The target is the hydrogenase maturation peptidase HycI from a Thermoplasmatota archaeon.

Target sequence: MPDKLLLGVGNDIRGDDAVGEAVVREFDSKEWDTIDCGSVPENHITLIEEDLYELVVIVDAAHMELEPGEIRIVPRELLGVFTMSTHALPLSTVMDFLDKKVGEVFLIGIQPKDMSLKEGMTPELKKAKNKMIELLNSGRWRDIPKLKKK

Starting minibinder sequence: MSLSREERKEAILELAREGISALSEYAEKNGMEGRVKESVEQFMEQIEIRLENDEDDDDIIQSIRNFVKIMLYLIKENQ

Backbone model:
């Protein structure tokens, strides 16, 4: 049973807000469990038992004032500084909850371009999705730059 | 149906407010009301948006219950 969990958060009818879900839906690894949380991470994380996972990674679209498709590790303390695009409620609370139950928790934000009500992501976000999957498969996701205060 | 769509939405909002009121009271008694206030405000804004978008009532109700569980857990773990 894998000791790593990948959570995708987002809304696949709001353009690039689908990126977290798309990563999870297309990522296939024997080393990770995956959960497509959609817009309701609270309905999935309450089922996670203590000490089951050593690592949880959350992927979400995030308005980080970067170019579309840029990928960053988002420190917990910056969640109140930048607008999270999914309205994924409340990622700070999600991370605090998971931090009590698992070894490490990371949030990876991907800068969206278009969040309008539509199905399908922009080319920039489709490319970012593929890059994120490559990073997860290679184990190099830890080399993703951390988001910094402005 | 015995309730209109708008009456059902208001009933769900009432459920959320009741759960949050109990949560806020518990947080206050444990000296943590300020730490939960922002999360509560953000959660209620999301519930209103989801109701306006006609998202599934049962999913929203489950979200409310799970939110209260999560917040209670966090308050207890900070004791």

All structures and binding outcomes here are predicted from models of the complex, not measured.

## Step 1: positions 50 and 62

The binder's Arg50, in helix 2, forms a salt bridge with target Glu42, and its Gln62, in helix 3, rests against target Asn43. What does Arg50His/Gln62Leu do?

Prediction: The pair comes out ahead of the starting design and becomes the incumbent. His50 gives up the salt bridge to lie against target Ser39 and His87, while Leu62 stays beside Asn43. Binder Asp59 gains a backbone hydrogen bond with Asn43, and binder Leu74 reaches target Lys100. These contacts may outweigh the lost bridge, though neither substitution can be credited alone.

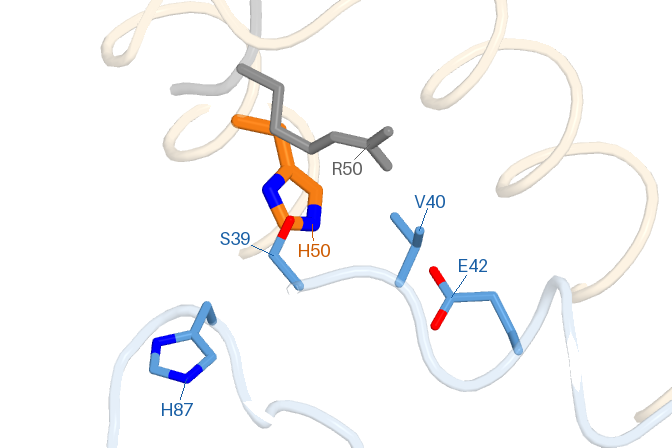
Arg50His near Ser39, Glu42 and His87, with the old side chain gray, the new one orange and target residues blue. Only one of the repeated predictions is pictured each time, with dashes for its possible hydrogen bonds; the description keeps to bonds found in a majority of the models.

## Step 2: positions 70 and 71

In binder helix 3, Ile70 nestles among target Glu42, Ile45, Thr46 and Phe97, while Met71 only grazes Thr93. How does Ile70Leu/Met71Gln fare?

Prediction: It scores below the incumbent, and the model cannot place the binder reliably. The site may prefer isoleucine's shape, but the polar Gln71 could also be responsible.

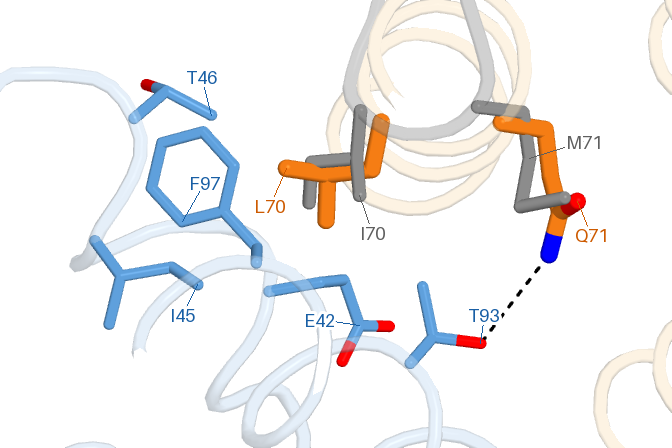
Ile70Leu/Met71Gln with target Glu42, Ile45, Thr46, Thr93 and Phe97.

## Step 3: position 63

The binder's Ser63, in helix 3, sits against target Glu42, hydrogen-bonds to it, and makes a backbone hydrogen bond with Asn43. What follows from Ser63His?

Prediction: Binding is expected to suffer greatly, and no dependable pose emerges. A ring is probably too bulky where serine's small hydroxyl fits against the carboxylate.

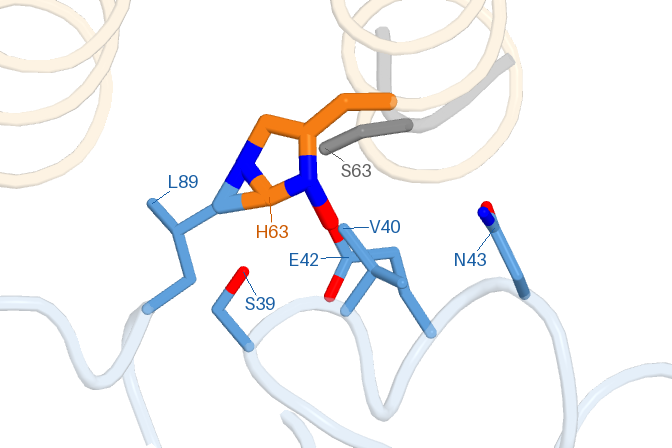
Ser63His with target Val40, Glu42 and Asn43.

## Step 4: position 43

Phe43, in binder helix 2, lightly brushes target Glu42 and Pro90. What is the effect of adding a hydroxyl through Phe43Tyr?

Prediction: This is predicted to improve binding greatly, and the design becomes the incumbent. Tyr43 lies against target Leu89. Better seating of the ring on this hydrophobic loop residue may contribute, though that contact hardly explains so large a gain.

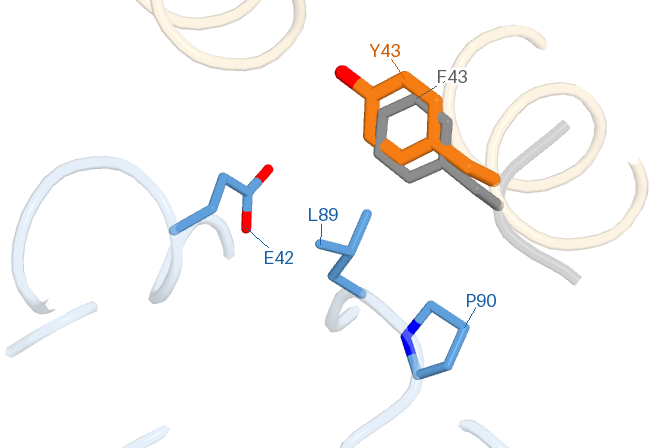
Phe43Tyr with target Glu42, Leu89 and Pro90.

## Step 5: positions 62 and 71

The binder's Leu62 leans on target Asn43, and its Met71 skims Thr93. Does Leu62Asp/Met71Ile make a difference?

Prediction: It scores about level with the incumbent, which stays. Asp62 has only a faint contact with Asn43, as does Ile71 with Thr93. Both positions seem peripheral, unless opposing effects cancel.

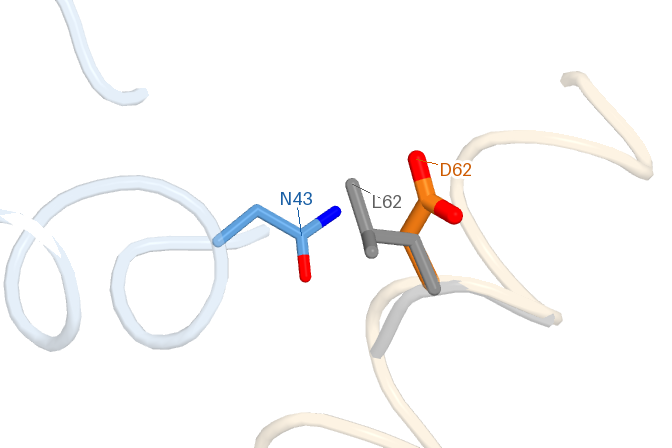
Leu62Asp beside target Asn43.

## Step 6: positions 14 and 62

Glu14, in binder helix 1, has no lasting contact with the target, while Leu62 still meets target Asn43. What about Glu14Ala/Leu62Asp?

Prediction: The predicted effect is negative. Ala14 remains off the interface, and Asp62 again just brushes Asn43. Since Asp62 was tolerated in step 5, suspicion falls on Ala14, but the contacts offer no explanation.

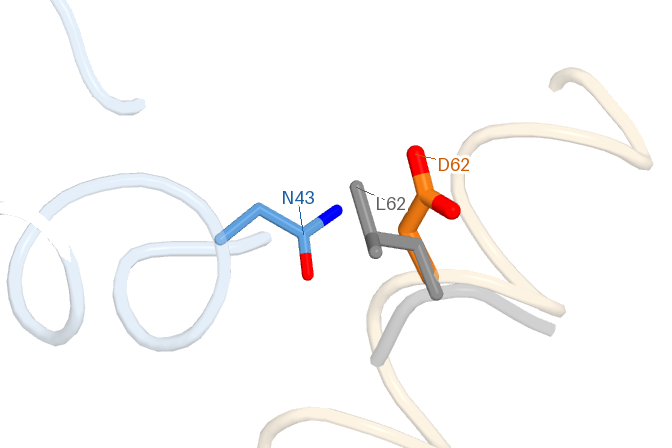
Leu62Asp next to target Asn43.

## Step 7: positions 49 and 63

Ile49, in binder helix 2, stays clear of the target, whereas Ser63 bonds to target Glu42 and Asn43. How does Ile49Val/Ser63Met compare?

Prediction: It comes out behind the incumbent. Val49 also stays clear, and Met63 touches target Val40 in place of serine's partners. Binder Asp59 loses its backbone bond with Asn43, although binder Tyr43 gains a hydrogen bond to Glu42. Disruption of the polar contacts around position 63 is the likeliest cause.

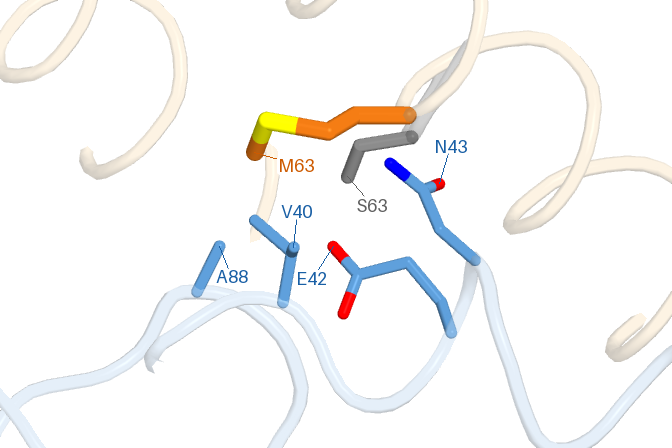
Ser63Met with target Val40, Glu42 and Asn43.

## Step 8: position 74

Leu74, late in binder helix 3, rests against target Asp96. What happens with Leu74Lys?

Prediction: It is expected to hurt badly, leaving the binder's placement uncertain. Although lysine could pair with Asp96, the site also borders target Phe97 and Lys100. A positive charge there probably sacrifices hydrophobic packing and may be repelled by Lys100.

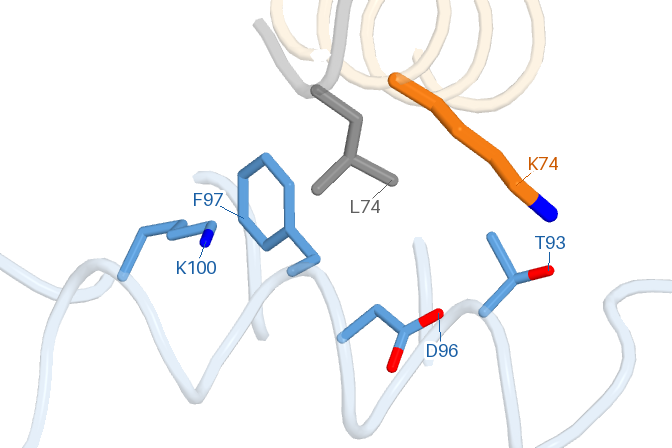
Leu74Lys with target Asp96, Phe97 and Lys100.

## Step 9: positions 62 and 71

Binder Leu62 lies against target Asn43, and Met71 is just within reach of target Thr93. Where does Leu62Val/Met71Ser land?

Prediction: It scores below the incumbent. Val62 keeps the Asn43 contact, while Ser71 falls out of touch with the target. Valine and serine both favor helices less than the residues they replace, so helix 3 may be less stable.

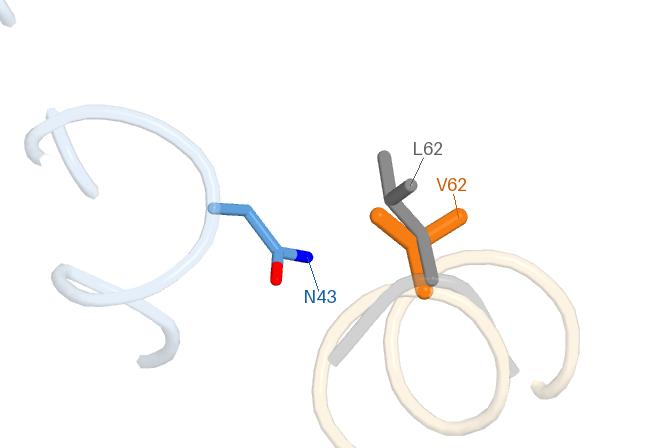
Leu62Val beside target Asn43.

## Step 10: positions 63 and 74

The binder's Ser63 bonds to target Glu42 and Asn43, and its Leu74 meets Asp96. What does Ser63Tyr/Leu74Ala bring?

Prediction: The pair falls far behind, with no trustworthy model of the complex. Tyrosine probably crowds position 63, as histidine seemed to, while alanine removes most of the hydrophobic side chain at 74. Their shares cannot be separated.

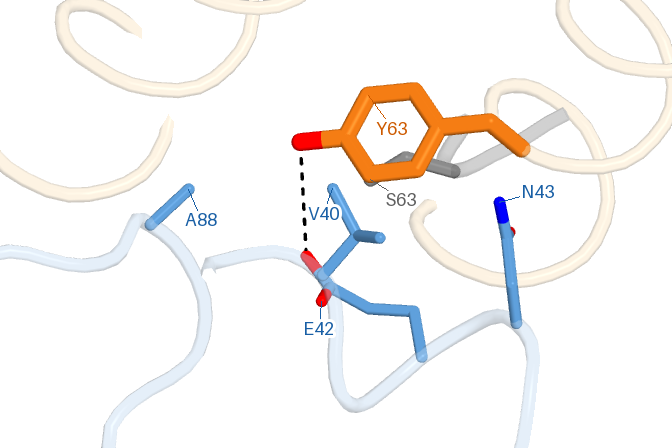
Ser63Tyr with target Val40, Glu42 and Asn43.

## Step 11: positions 55, 62, 70 and 73

The binder's loop residue Glu55 grazes target Asn11 and Ser39, Leu62 meets Asn43, and Ile70 contacts Glu42, Ile45, Thr46 and Phe97. Binder Tyr73, in helix 3, hydrogen-bonds to target Glu50 and covers Phe97, Lys100 and Lys101. How does Glu55Val/Leu62Met/Ile70Val/Tyr73Ser fare?

Prediction: It is predicted to impair binding severely. Val55 brushes only Ser39, and Met62 keeps Asn43. Val70 retains just Phe97, while Ser73 touches Phe97 and hydrogen-bonds to Lys100 but loses Glu50 and Lys101. The smaller side chains at 70 and 73 probably leave this patch underfilled.

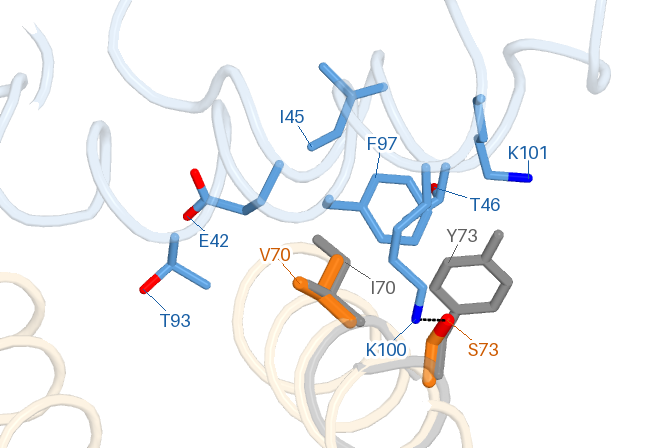
Ile70Val/Tyr73Ser with target Ile45, Thr46, Phe97, Lys100 and Lys101.

## Step 12: positions 22, 53, 62 and 67

The binder's Ala22 (helix 1) and Asn53 (helix 2) make no regular target contact. In helix 3, Leu62 touches target Asn43 and Phe67 touches Leu89. What comes of Ala22Lys/Asn53Leu/Leu62Asp/Phe67Met?

Prediction: The set scores above the incumbent and replaces it. Lys22 stays off the interface, Leu53 skims target Arg14, Asp62 skims Asn43, and Met67 keeps Leu89. Binder Glu55 gains a hydrogen bond to target Asn11, and Ile70 now reaches Leu89 too. Flexible methionine may let the helix settle closer, but no substitution is isolated.

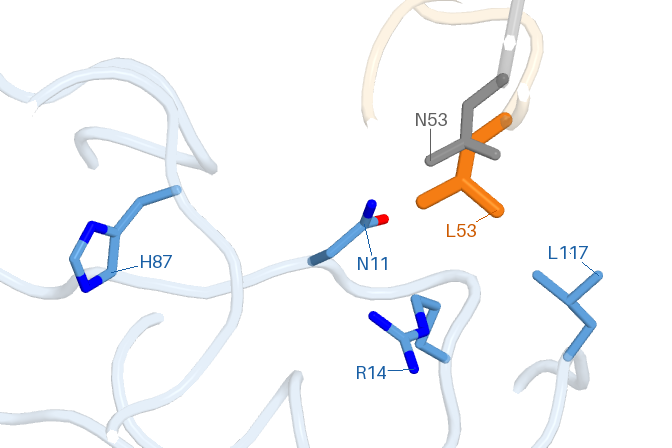
Asn53Leu with target Asn11, Arg14 and His87.

## Step 13: positions 53 and 74

Binder Leu53 lightly touches target Arg14, and Leu74 lies against Asp96. What is the effect of Leu53Arg/Leu74Met?

Prediction: The pair is expected to hurt. Met74 spreads over Asp96, Phe97 and Lys100, but Arg53 brings a positive charge close to Arg14. That repulsion plausibly outweighs any benefit from the wider contact.

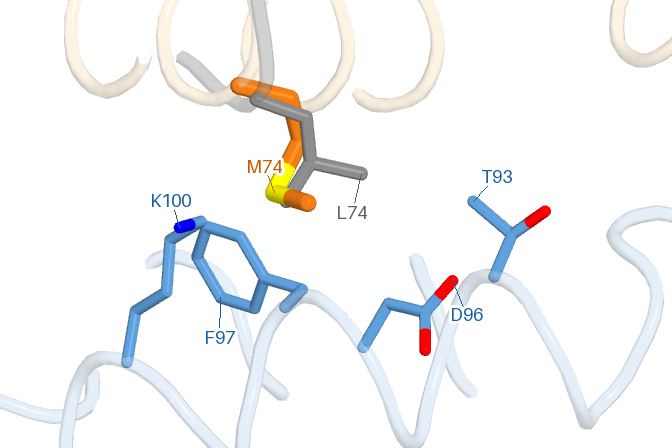
Leu74Met with target Asp96, Phe97 and Lys100.

## Step 14: positions 23 and 79

Neither Leu23, in binder helix 1, nor Gln79, at the binder's C-terminus, engages the target consistently. What does Leu23Val/Gln79Trp do?

Prediction: The predicted effect is positive, and both substitutions are carried forward. Val23 stays off the interface, while Trp79 lies against target Thr93 and Asp96 and hydrogen-bonds to the latter. Tryptophan offers a broad ring and a hydrogen-bond donor, making it the likelier contributor.

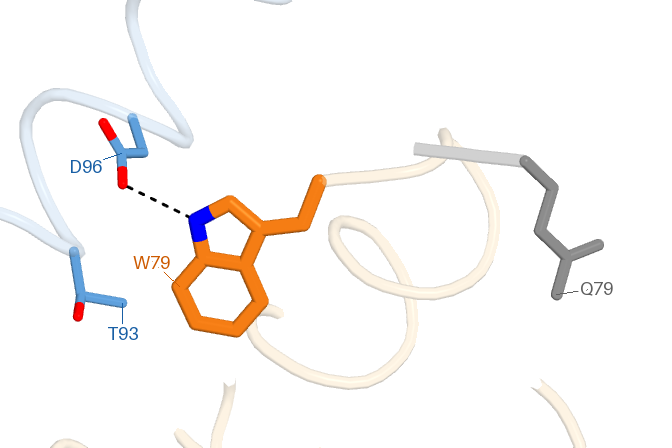
Gln79Trp with target Thr93 and Asp96, the old binder laid onto the new pose.

## Step 15: positions 28 and 49

Glu28, in binder helix 1, has no sustained target contact, and Ile49 now brushes target Thr86. How does Glu28Ala/Ile49Glu compare?

Prediction: It comes out roughly even, so the incumbent stays. Neither new residue engages the target, and the faint Thr86 contact appears dispensable.

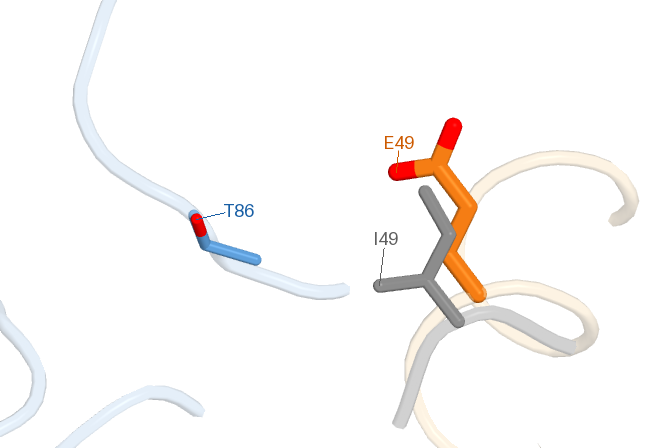
Ile49Glu near target Thr86.

## Step 16: positions 43, 55, 62 and 63

Binder Tyr43 lies against target Ala88 and Leu89, and Glu55 hydrogen-bonds to Asn11 and Ser39. Binder Asp62 grazes target Asn43, while Ser63 bonds to Glu42 and Asn43. What follows from Tyr43Lys/Glu55Asp/Asp62Gly/Ser63Val?

Prediction: The set scores far below the incumbent. Lys43 keeps only Leu89, the shorter Asp55 loses its bonds, and Gly62 still grazes Asn43. Val63 touches Val40 and Glu42 and keeps the backbone bond, but loses the hydrogen bond to Glu42. Binder His50, Asp59 and Leu74 also lose touch with target Thr86, Val40 and Lys100, respectively. These losses probably add up.

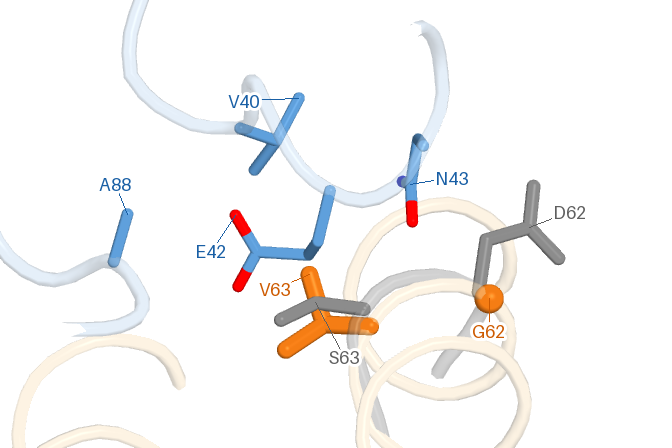
Asp62Gly/Ser63Val with target Val40, Glu42 and Asn43.

## What the target wants

The best design overall comes from step 14. It has a confidently modelled interface and comes out far ahead of the start in the prediction.

Final sequence: MSLSREERKEAILELAREGISKVSEYAEKNGMEGRVKESVEQYMEQIEIHLELDEDDDDIIDSIRNMVKIMLYLIKENW

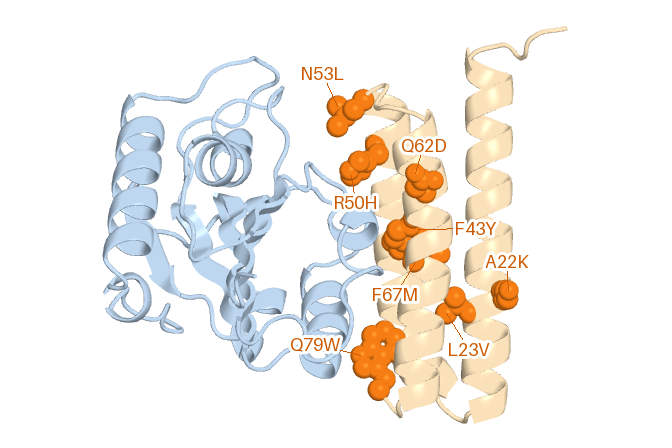
The final complex, with the target pale blue, the binder pale orange and side chains that differ from the start as orange spheres.

The predictions favor a binder whose helix 3 carries both polar and hydrophobic contacts. Small, polar Ser63 bonds to target Glu42 and Asn43, and the untested Asp59 and Asn66 add bonds to Asn43 and, for Asn66, Thr46. Binder Met67, Ile70, Tyr73 and Leu74 supply hydrophobic or aromatic bulk across target Leu89, Ile45, Phe97 and Lys100.

In binder helix 2, Tyr43 against target Ala88 and Leu89 is the clearest single predicted gain, and His50 sits along the same target loop. At the edges, the model favors Glu55 reaching target Asn11 and Ser39, and Trp79 over Thr93 and Asp96, with binder Arg35 also forming a salt bridge to Asp96. Binder position 62 accepts either leucine or aspartate.

The predictions argue against enlarging position 63 or placing lysine at 74. With less certainty, because these came in combinations, they also disfavor shrinking 70 and 73, losing the ring at 43, and putting a positive charge at 53 beside target Arg14.